Client: How does a nanobody grip a site that mixes a helix bearing both greasy and charged side chains with the exposed backbone of a strand? The target is the putative Se/S carrier protein-like domain-containing protein from the Terrabacteria group.

Target sequence: MDCYLLFSSNNDAMELFGEARAAGLPARVSPTPRQARACCGVALLVGSDDAAAVELLARERGIPLEGVAALPRQIDPYRDRYC

Starting nanobody: EVQLVESGGGLVQPGGSLRLSCAASGFTLSDYNMVWVRQAPGKGLEWVATIGSKRGIIYYVDSVKGRFTISRDNAKKSLYLQMNSLRAEDTAVYYCAREPDGPYIYRAGELDFPYRGQGTLVTVSS

The two are predicted to dock like this:
Amino acid sequence: MDCYLLFSSNNDAMELFGEARAAGLPARVSPTPRQARACCGVALLVGSDDAAAVELLARERGIPLEGVAALPRQIDPYRDRYC
Amino acid sequence: EVQLVESGGGLVQPGGSLRLSCAASGFTLSDYNMVWVRQAPGKGLEWVATIGSKRGIIYYVDSVKGRFTISRDNAKKSLYLQMNSLRAEDTAVYYCAREPDGPYIYRAGELDFPYRGQGTLVTVSS
Repeated sequence: MDCYLLFSSNNDAMELFGEARAAGLPARVSPTPRQARACCGVALLVGSDDAAAVELLARERGIPLEGVAALPRQIDPYRDRYC
Repeated sequence: EVQLVESGGGLVQPGGSLRLSCAASGFTLSDYNMVWVRQAPGKGLEWVATIGSKRGIIYYVDSVKGRFTISRDNAKKSLYLQMNSLRAEDTAVYYCAREPDGPYIYRAGELDFPYRGQGTLVTVSS
């Protein structure tokens, strides 16, 4: 499972990305998966075992999340053009 | 089925210590992210500490860093919260909670960790 943290604005996503890196928590910027149906195109991708820590960090820093999507690992979103 | 039972709460003076326990059944404890949350009287839930599944990544809310320690004993199927240097503001009902089975999607305002017990009361008072 990969966890996507979802945001109502790209600015919030980038703010939490910076906070997570500062706290030593691995996070990656990712396109929002279509299954998540979030309002902005940027999500934070975290490993499933890091997700709770990054969620707690967002709450502590006052960075609002729109939601969380735990989805099966995406193979390569840029390669899947003929499906 | 999934059950979580918290214990170890009680009345303690400021500066004192307690160790909370969470007995887990119906699932493999090491496969899931686990969290301790607390609810002070008349307040909402506050996430206190997290422990990750595979790598065991631990994170604490700033107000408890250096005072609280989360740990997990997979052989005893138990999660623990060692609480030292307790303060009046730590007074709350404490719950351990488990993440949902995947895959899942939630939106803001929904409970992120739906499996939890009845809680154990910690009162810090002179």

Consultant: Every structure and binding effect here is inferred by computation, not observed. Numbering runs sequentially along each chain, and all mutations are in the binder. Each variant builds on the incumbent, the best design so far.

Client: P103 rests on target M1 and P72, and Y106 pairs backbones with target V68. Can P103A/Y106F be regarded as beneficial?

Consultant: No, it is predicted to be detrimental. No reliable pose emerges to show whether the lost proline ring or hydroxyl matters.

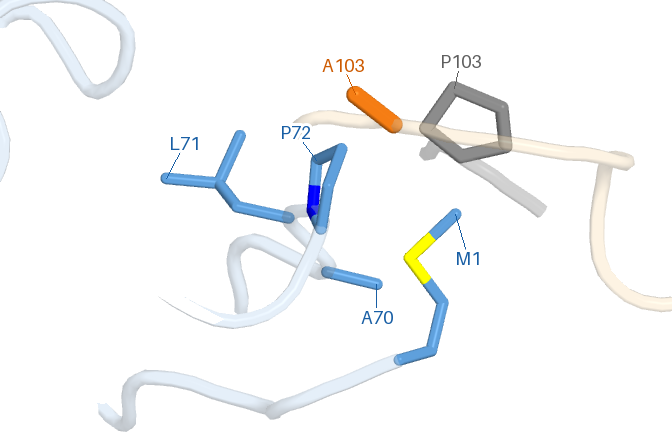
P103A, with the old side chain gray, the new one orange, and target M1, A70, L71 and P72 blue. In every panel, a dashed line is a polar contact in that particular model; a bond that most other predictions lack is treated as absent in the text.

Client: Neither D101 nor P114 steadily touches the target. Does D101S/P114A make a better binder?

Consultant: No, a worse one in prediction, with uncertain placement. Contacts don't explain it; these residues may shape the CDR3 loop.

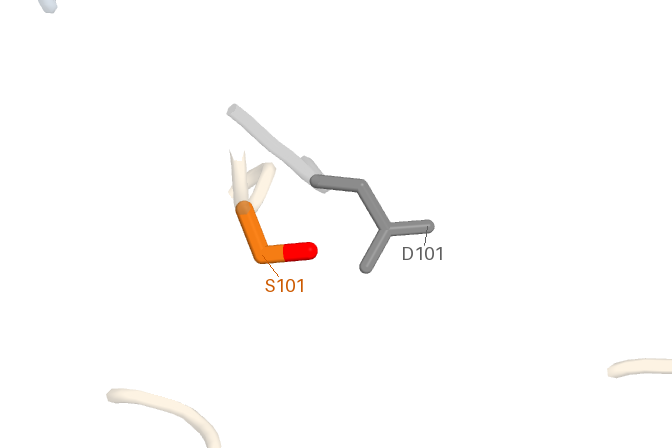
D101S, with no target residue close enough to draw.

Client: I57 grazes target L25, D49 and D50, while Y106 lies against target V68. Does I57T/Y106R tighten or loosen binding?

Consultant: It tightens it, by the look of the model, and becomes the incumbent. T57 hydrogen-bonds to target D49, while R106 keeps the backbone pairing and adds a salt bridge to target E55. Both plausibly suit these acidic surroundings, though neither earns separate credit.

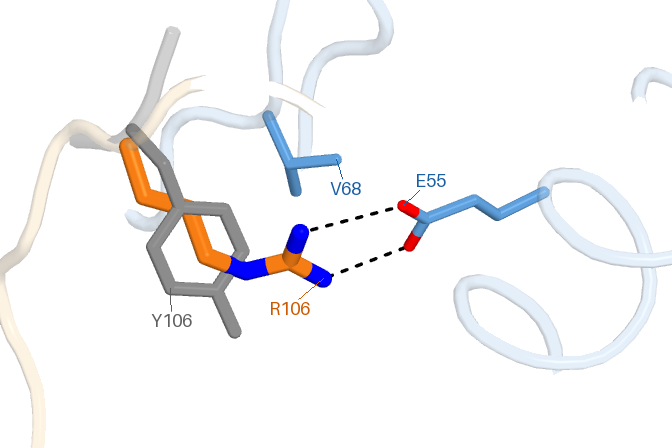
Y106R beside target E55 and V68.

Client: T57 now bonds to target D49, and A108 touches target L65 and pairs backbones with E66. Can T57Q/A108N out-bind the incumbent?

Consultant: No, it is predicted to fall far short, without a dependable pose. The larger side chains may not fit.

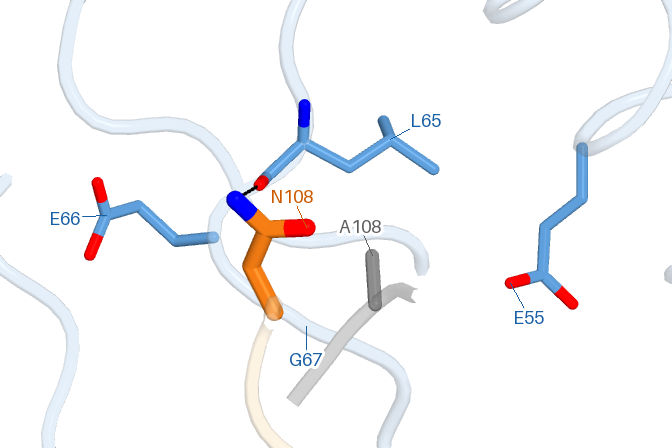
A108N beside target E55, L65, E66 and G67.

Client: On the target helix, A52 meets binder T50 and A53 meets binder Y59. Is T50V/Y59L beneficial?

Consultant: Yes, the predicted gain is large, and both mutations carry forward. V50 covers target A52, A53 and L56, and L59 covers target A53, L56 and L57. Purely hydrocarbon side chains probably match this greasy patch without burying a hydroxyl.

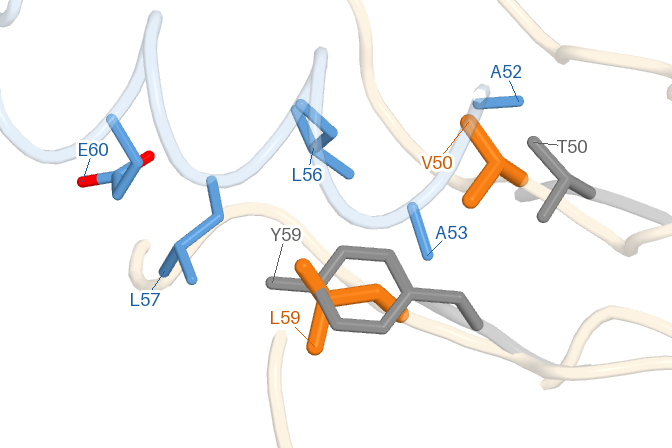
T50V/Y59L beside target A52, A53, L56, L57 and E60.

Client: S53 leans on target D49, and R55 forms salt bridges with target D49 and D50. Does S53A/R55K improve the binder?

Consultant: Yes, in prediction it does, making a new incumbent. Binder A53 only brushes target D49, while K55 lies along it and bridges to target D50. Farther away, R107 gains a hydrogen bond to target A36 and L111 meets target G67, so the benefit may lie in overall seating.

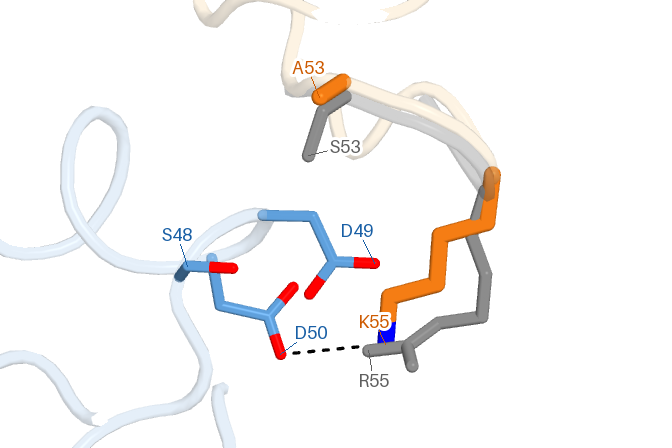
S53A/R55K beside target S48, D49 and D50.

Client: A108 pairs backbones with target E66, and F113 skims target A52 and E55. With A108D/F113N, is binding tightened or loosened?

Consultant: Loosened, the model suggests. D108 keeps the pairing, but N113 has no steady contact. Placing an acid beside target E66, or losing the aromatic ring, may be the cost.

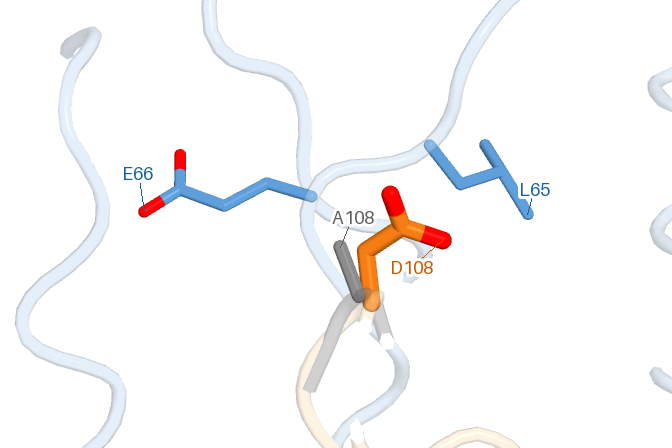
A108D beside target L65 and E66.

Client: V50 sits on the greasy patch, and I105 lightly touches target Q35, A36, V68, A69 and L71. Can V50K/I105T beat the incumbent?

Consultant: No, predicted binding falls far short, and no trustworthy pose forms. Burying lysine's charge in that patch is a plausible cause.

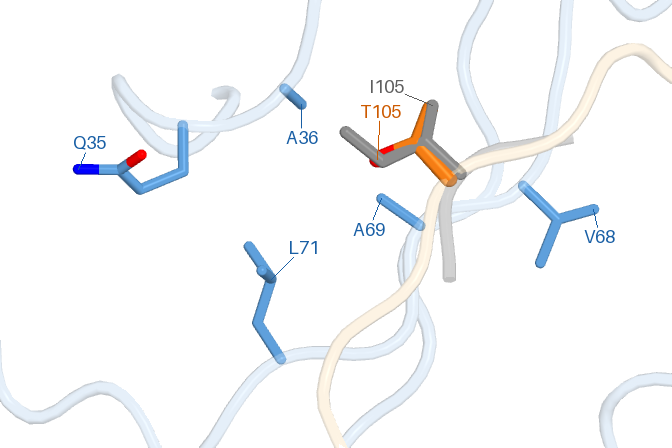
I105T beside target Q35, A36, V68, A69 and L71.

Client: V50Y/R107W replaces that same valine and the arginine bonded to the backbone of target A36. Is it beneficial?

Consultant: No, it is computed to be strongly detrimental. Placement is unresolved, but either bulky ring could crowd the interface.

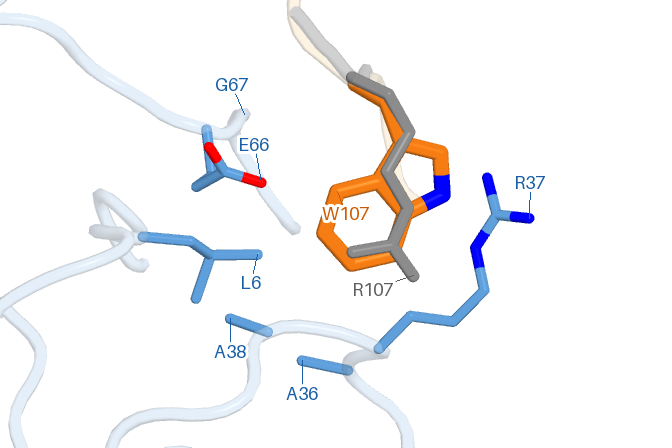
R107W beside target L6, A36, R37, A38, E66 and G67.

Client: Binder A53 brushes target D49, and R106 bridges to target E55. Does A53R/R106N make a better binder?

Consultant: No, a much worse one is expected, with no settled pose. Asparagine cannot keep the salt bridge, and arginine may be too large at 53.

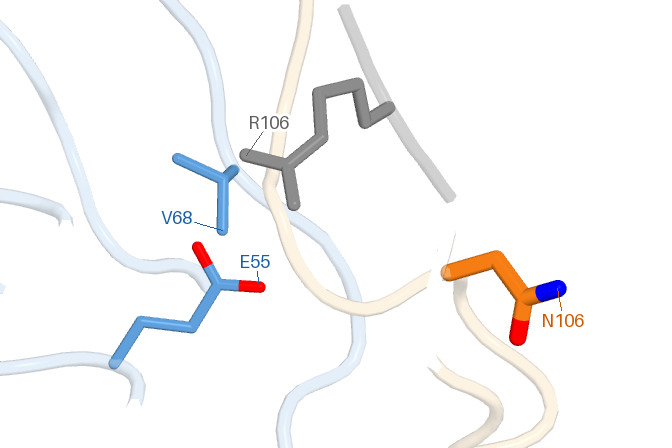
R106N beside target E55 and V68, with the variant laid onto the earlier design's pose.

Client: At those same positions, facing target D49 and E55, does A53Y/R106Y tighten or loosen binding?

Consultant: It loosens it greatly, going by the prediction. Y53 hydrogen-bonds to target S48 and Y106 to target E55, but these neutral bonds apparently cannot offset the lost charge pair or added bulk.

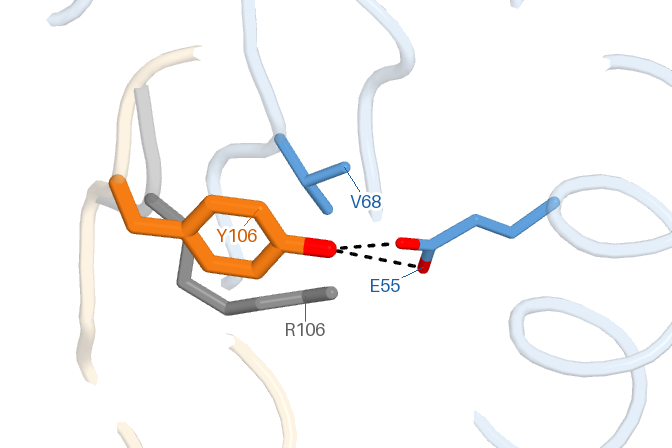
R106Y beside target E55 and V68.

Client: G52 just reaches target D49, and R107 bonds to target A36. Can G52E/R107Y out-bind the incumbent?

Consultant: No, it falls far short in the model and lacks a credible pose. Target D49 may repel the new glutamate.

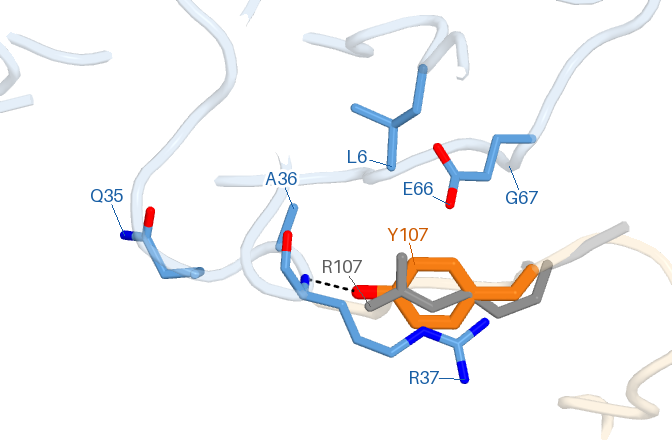
R107Y beside target L6, Q35, A36, R37, E66 and G67.

Client: K54 grazes target D49, and L111 rests on target G67. Can K54Y/L111F count as beneficial?

Consultant: No, the predicted effect is detrimental. Neither new ring finds steady contact, and binder D112 loses its salt bridge to target R59. Removing a positive charge near target D49 might also hurt.

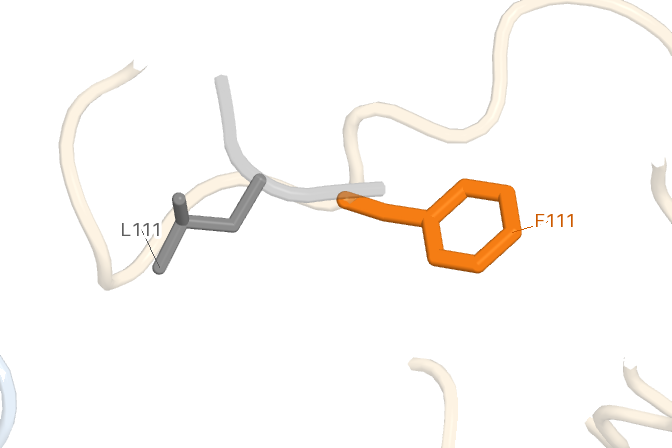
L111F, with the old binder laid onto the new pose and no target residue close enough to draw.

Client: V50 and L59 together cover target A52, A53, L56 and L57. Does V50T/L59I improve the binder?

Consultant: No, it is predicted to be far worse. T50 loses target L56, and I59 loses target L57. The patch seems sensitive to polarity, branching or both.

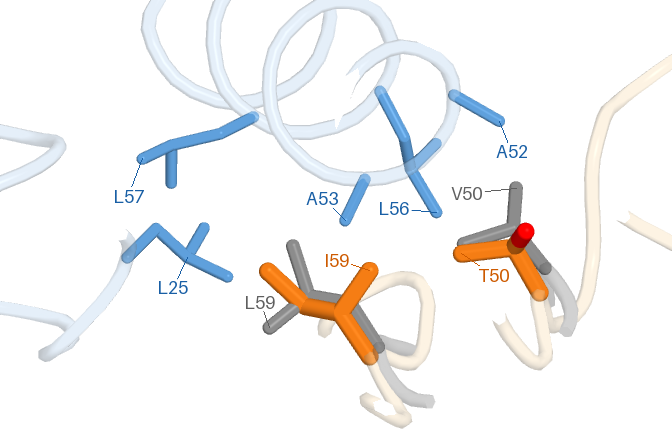
V50T/L59I beside target L25, A52, A53, L56 and L57.

Client: Binder A53 sits by target D49, and D112 bridges to target R59. With A53E/D112Y, is binding tightened or loosened?

Consultant: Much loosened, by the look of the prediction. E53 hydrogen-bonds to target S48 and Y112 to target E55. However, the salt bridge is gone and an acid presses against target D49, which probably outweighs those bonds.

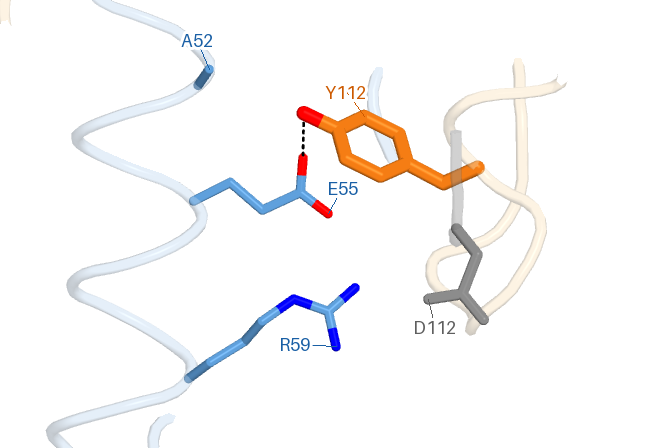
D112Y beside target A52, E55 and R59.

Client: P103 touches target M1, while Y104 lies over target V68 and A70. Can P103R/Y104H surpass the incumbent?

Consultant: No, its computed binding falls far short. R103 meets target L71 and P72 instead, and H104 keeps a backbone bond to target A70 but loses V68. Proline's rigidity or tyrosine's broader ring may support this strand pairing.

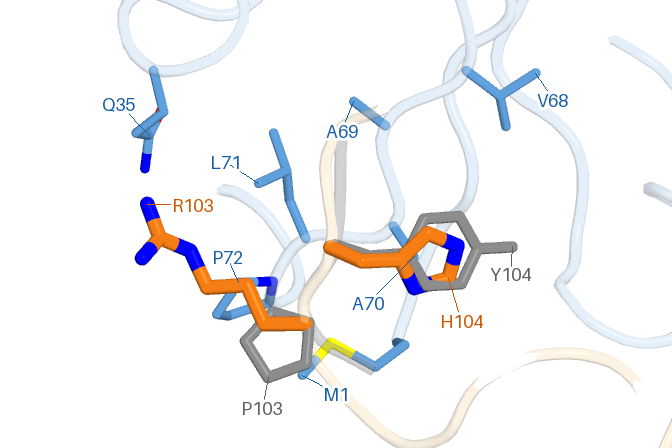
P103R/Y104H beside target M1, Q35, V68, A69, A70, L71 and P72.

Client: Y104 covers that strand, and R106 pairs with the charge of target E55. Is Y104M/R106Y beneficial?

Consultant: No, it is modelled as highly detrimental. Both backbone bonds survive, but the packing at 104 and the salt bridge disappear, suggesting that backbone pairing alone is not enough.

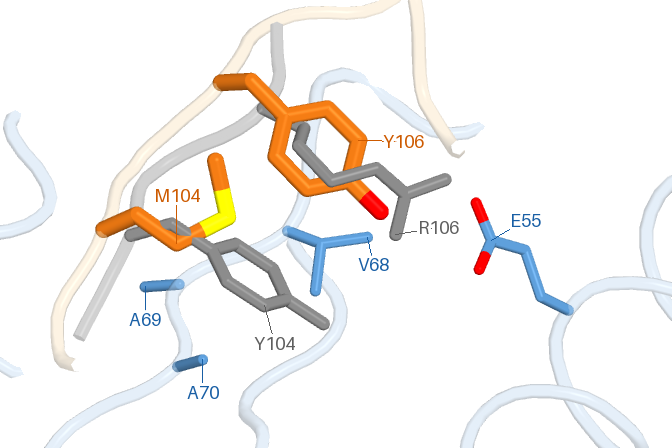
Y104M/R106Y beside target E55, V68, A69 and A70.

Client: N33 and R107 hydrogen-bond to the target backbone at S48 and A36, respectively. Does N33I/R107Y make a better binder?

Consultant: No, a worse one is predicted. I33 still touches target A52, and Y107 bonds to the backbone of target R37 instead. Losing either original bond could explain the decline.

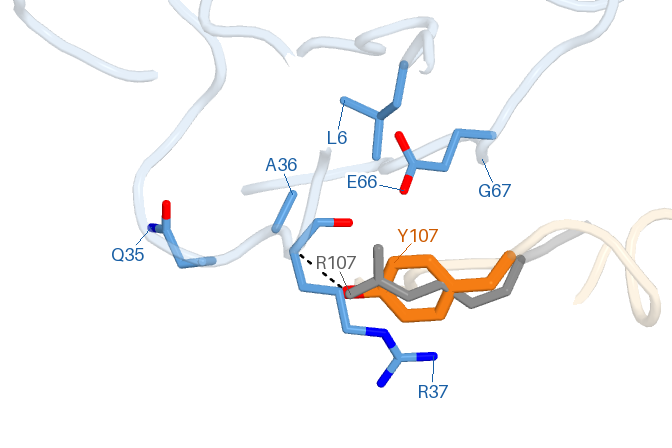
R107Y beside target L6, Q35, A36, R37, E66 and G67.

Client: In the incumbent, T57 hydrogen-bonds to target D50, and I105 skims target A36 and nearby residues. Does T57S/I105V tighten or loosen binding?

Consultant: It loosens it, according to the model. S57 keeps that bond and V105 settles against target A36, but binder W47, R107 and L111 each lose a contact. The smaller side chains may subtly reseat the nanobody.

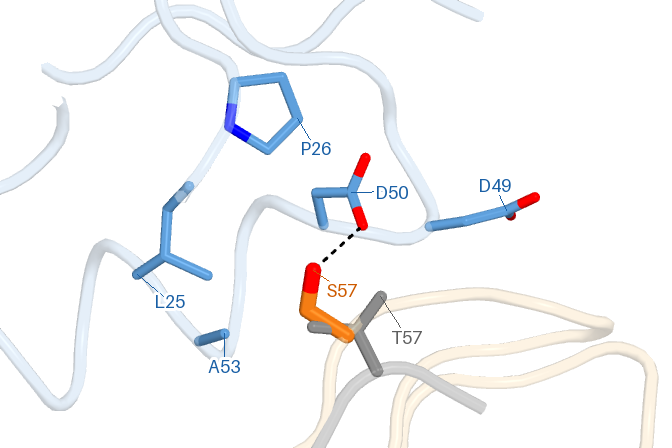
T57S beside target L25, P26, D49, D50 and A53.

Client: Which design comes out best overall?

Consultant: The one carrying T50V/S53A/R55K/I57T/Y59L/Y106R. It is predicted to bind far better than the start, with a confidently modelled interface.

Its sequence: EVQLVESGGGLVQPGGSLRLSCAASGFTLSDYNMVWVRQAPGKGLEWVAVIGAKKGTILYVDSVKGRFTISRDNAKKSLYLQMNSLRAEDTAVYYCAREPDGPYIRRAGELDFPYRGQGTLVTVSS

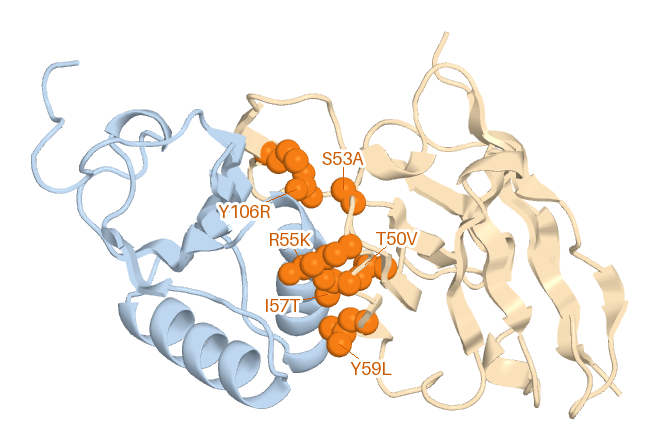
The final complex, with the target pale blue, the binder pale orange, and side chains that differ from the start as orange spheres.

Client: What does this target want from a binder?

Consultant: Because the mutations come in pairs, individual preferences are inferences. On the target helix's greasy face, the predictions favor valine at binder position 50 and leucine at 59, alongside W47. Near target D49 and D50, they favor small residues at binder 52 and 53, positive K55 and hydrogen-bonding T57, with N33 bonding to the nearby target backbone.

Along the target strand, they favor backbone pairing through binder Y104, R106 and A108, supported by P103 and R107. Binder R106 and D112 supply opposite charges for target E55 and R59. The predictions disfavor polarity or bulk at binder 50, large residues at 53, acids beside the target's acids, and trading those salt bridges for neutral hydrogen bonds.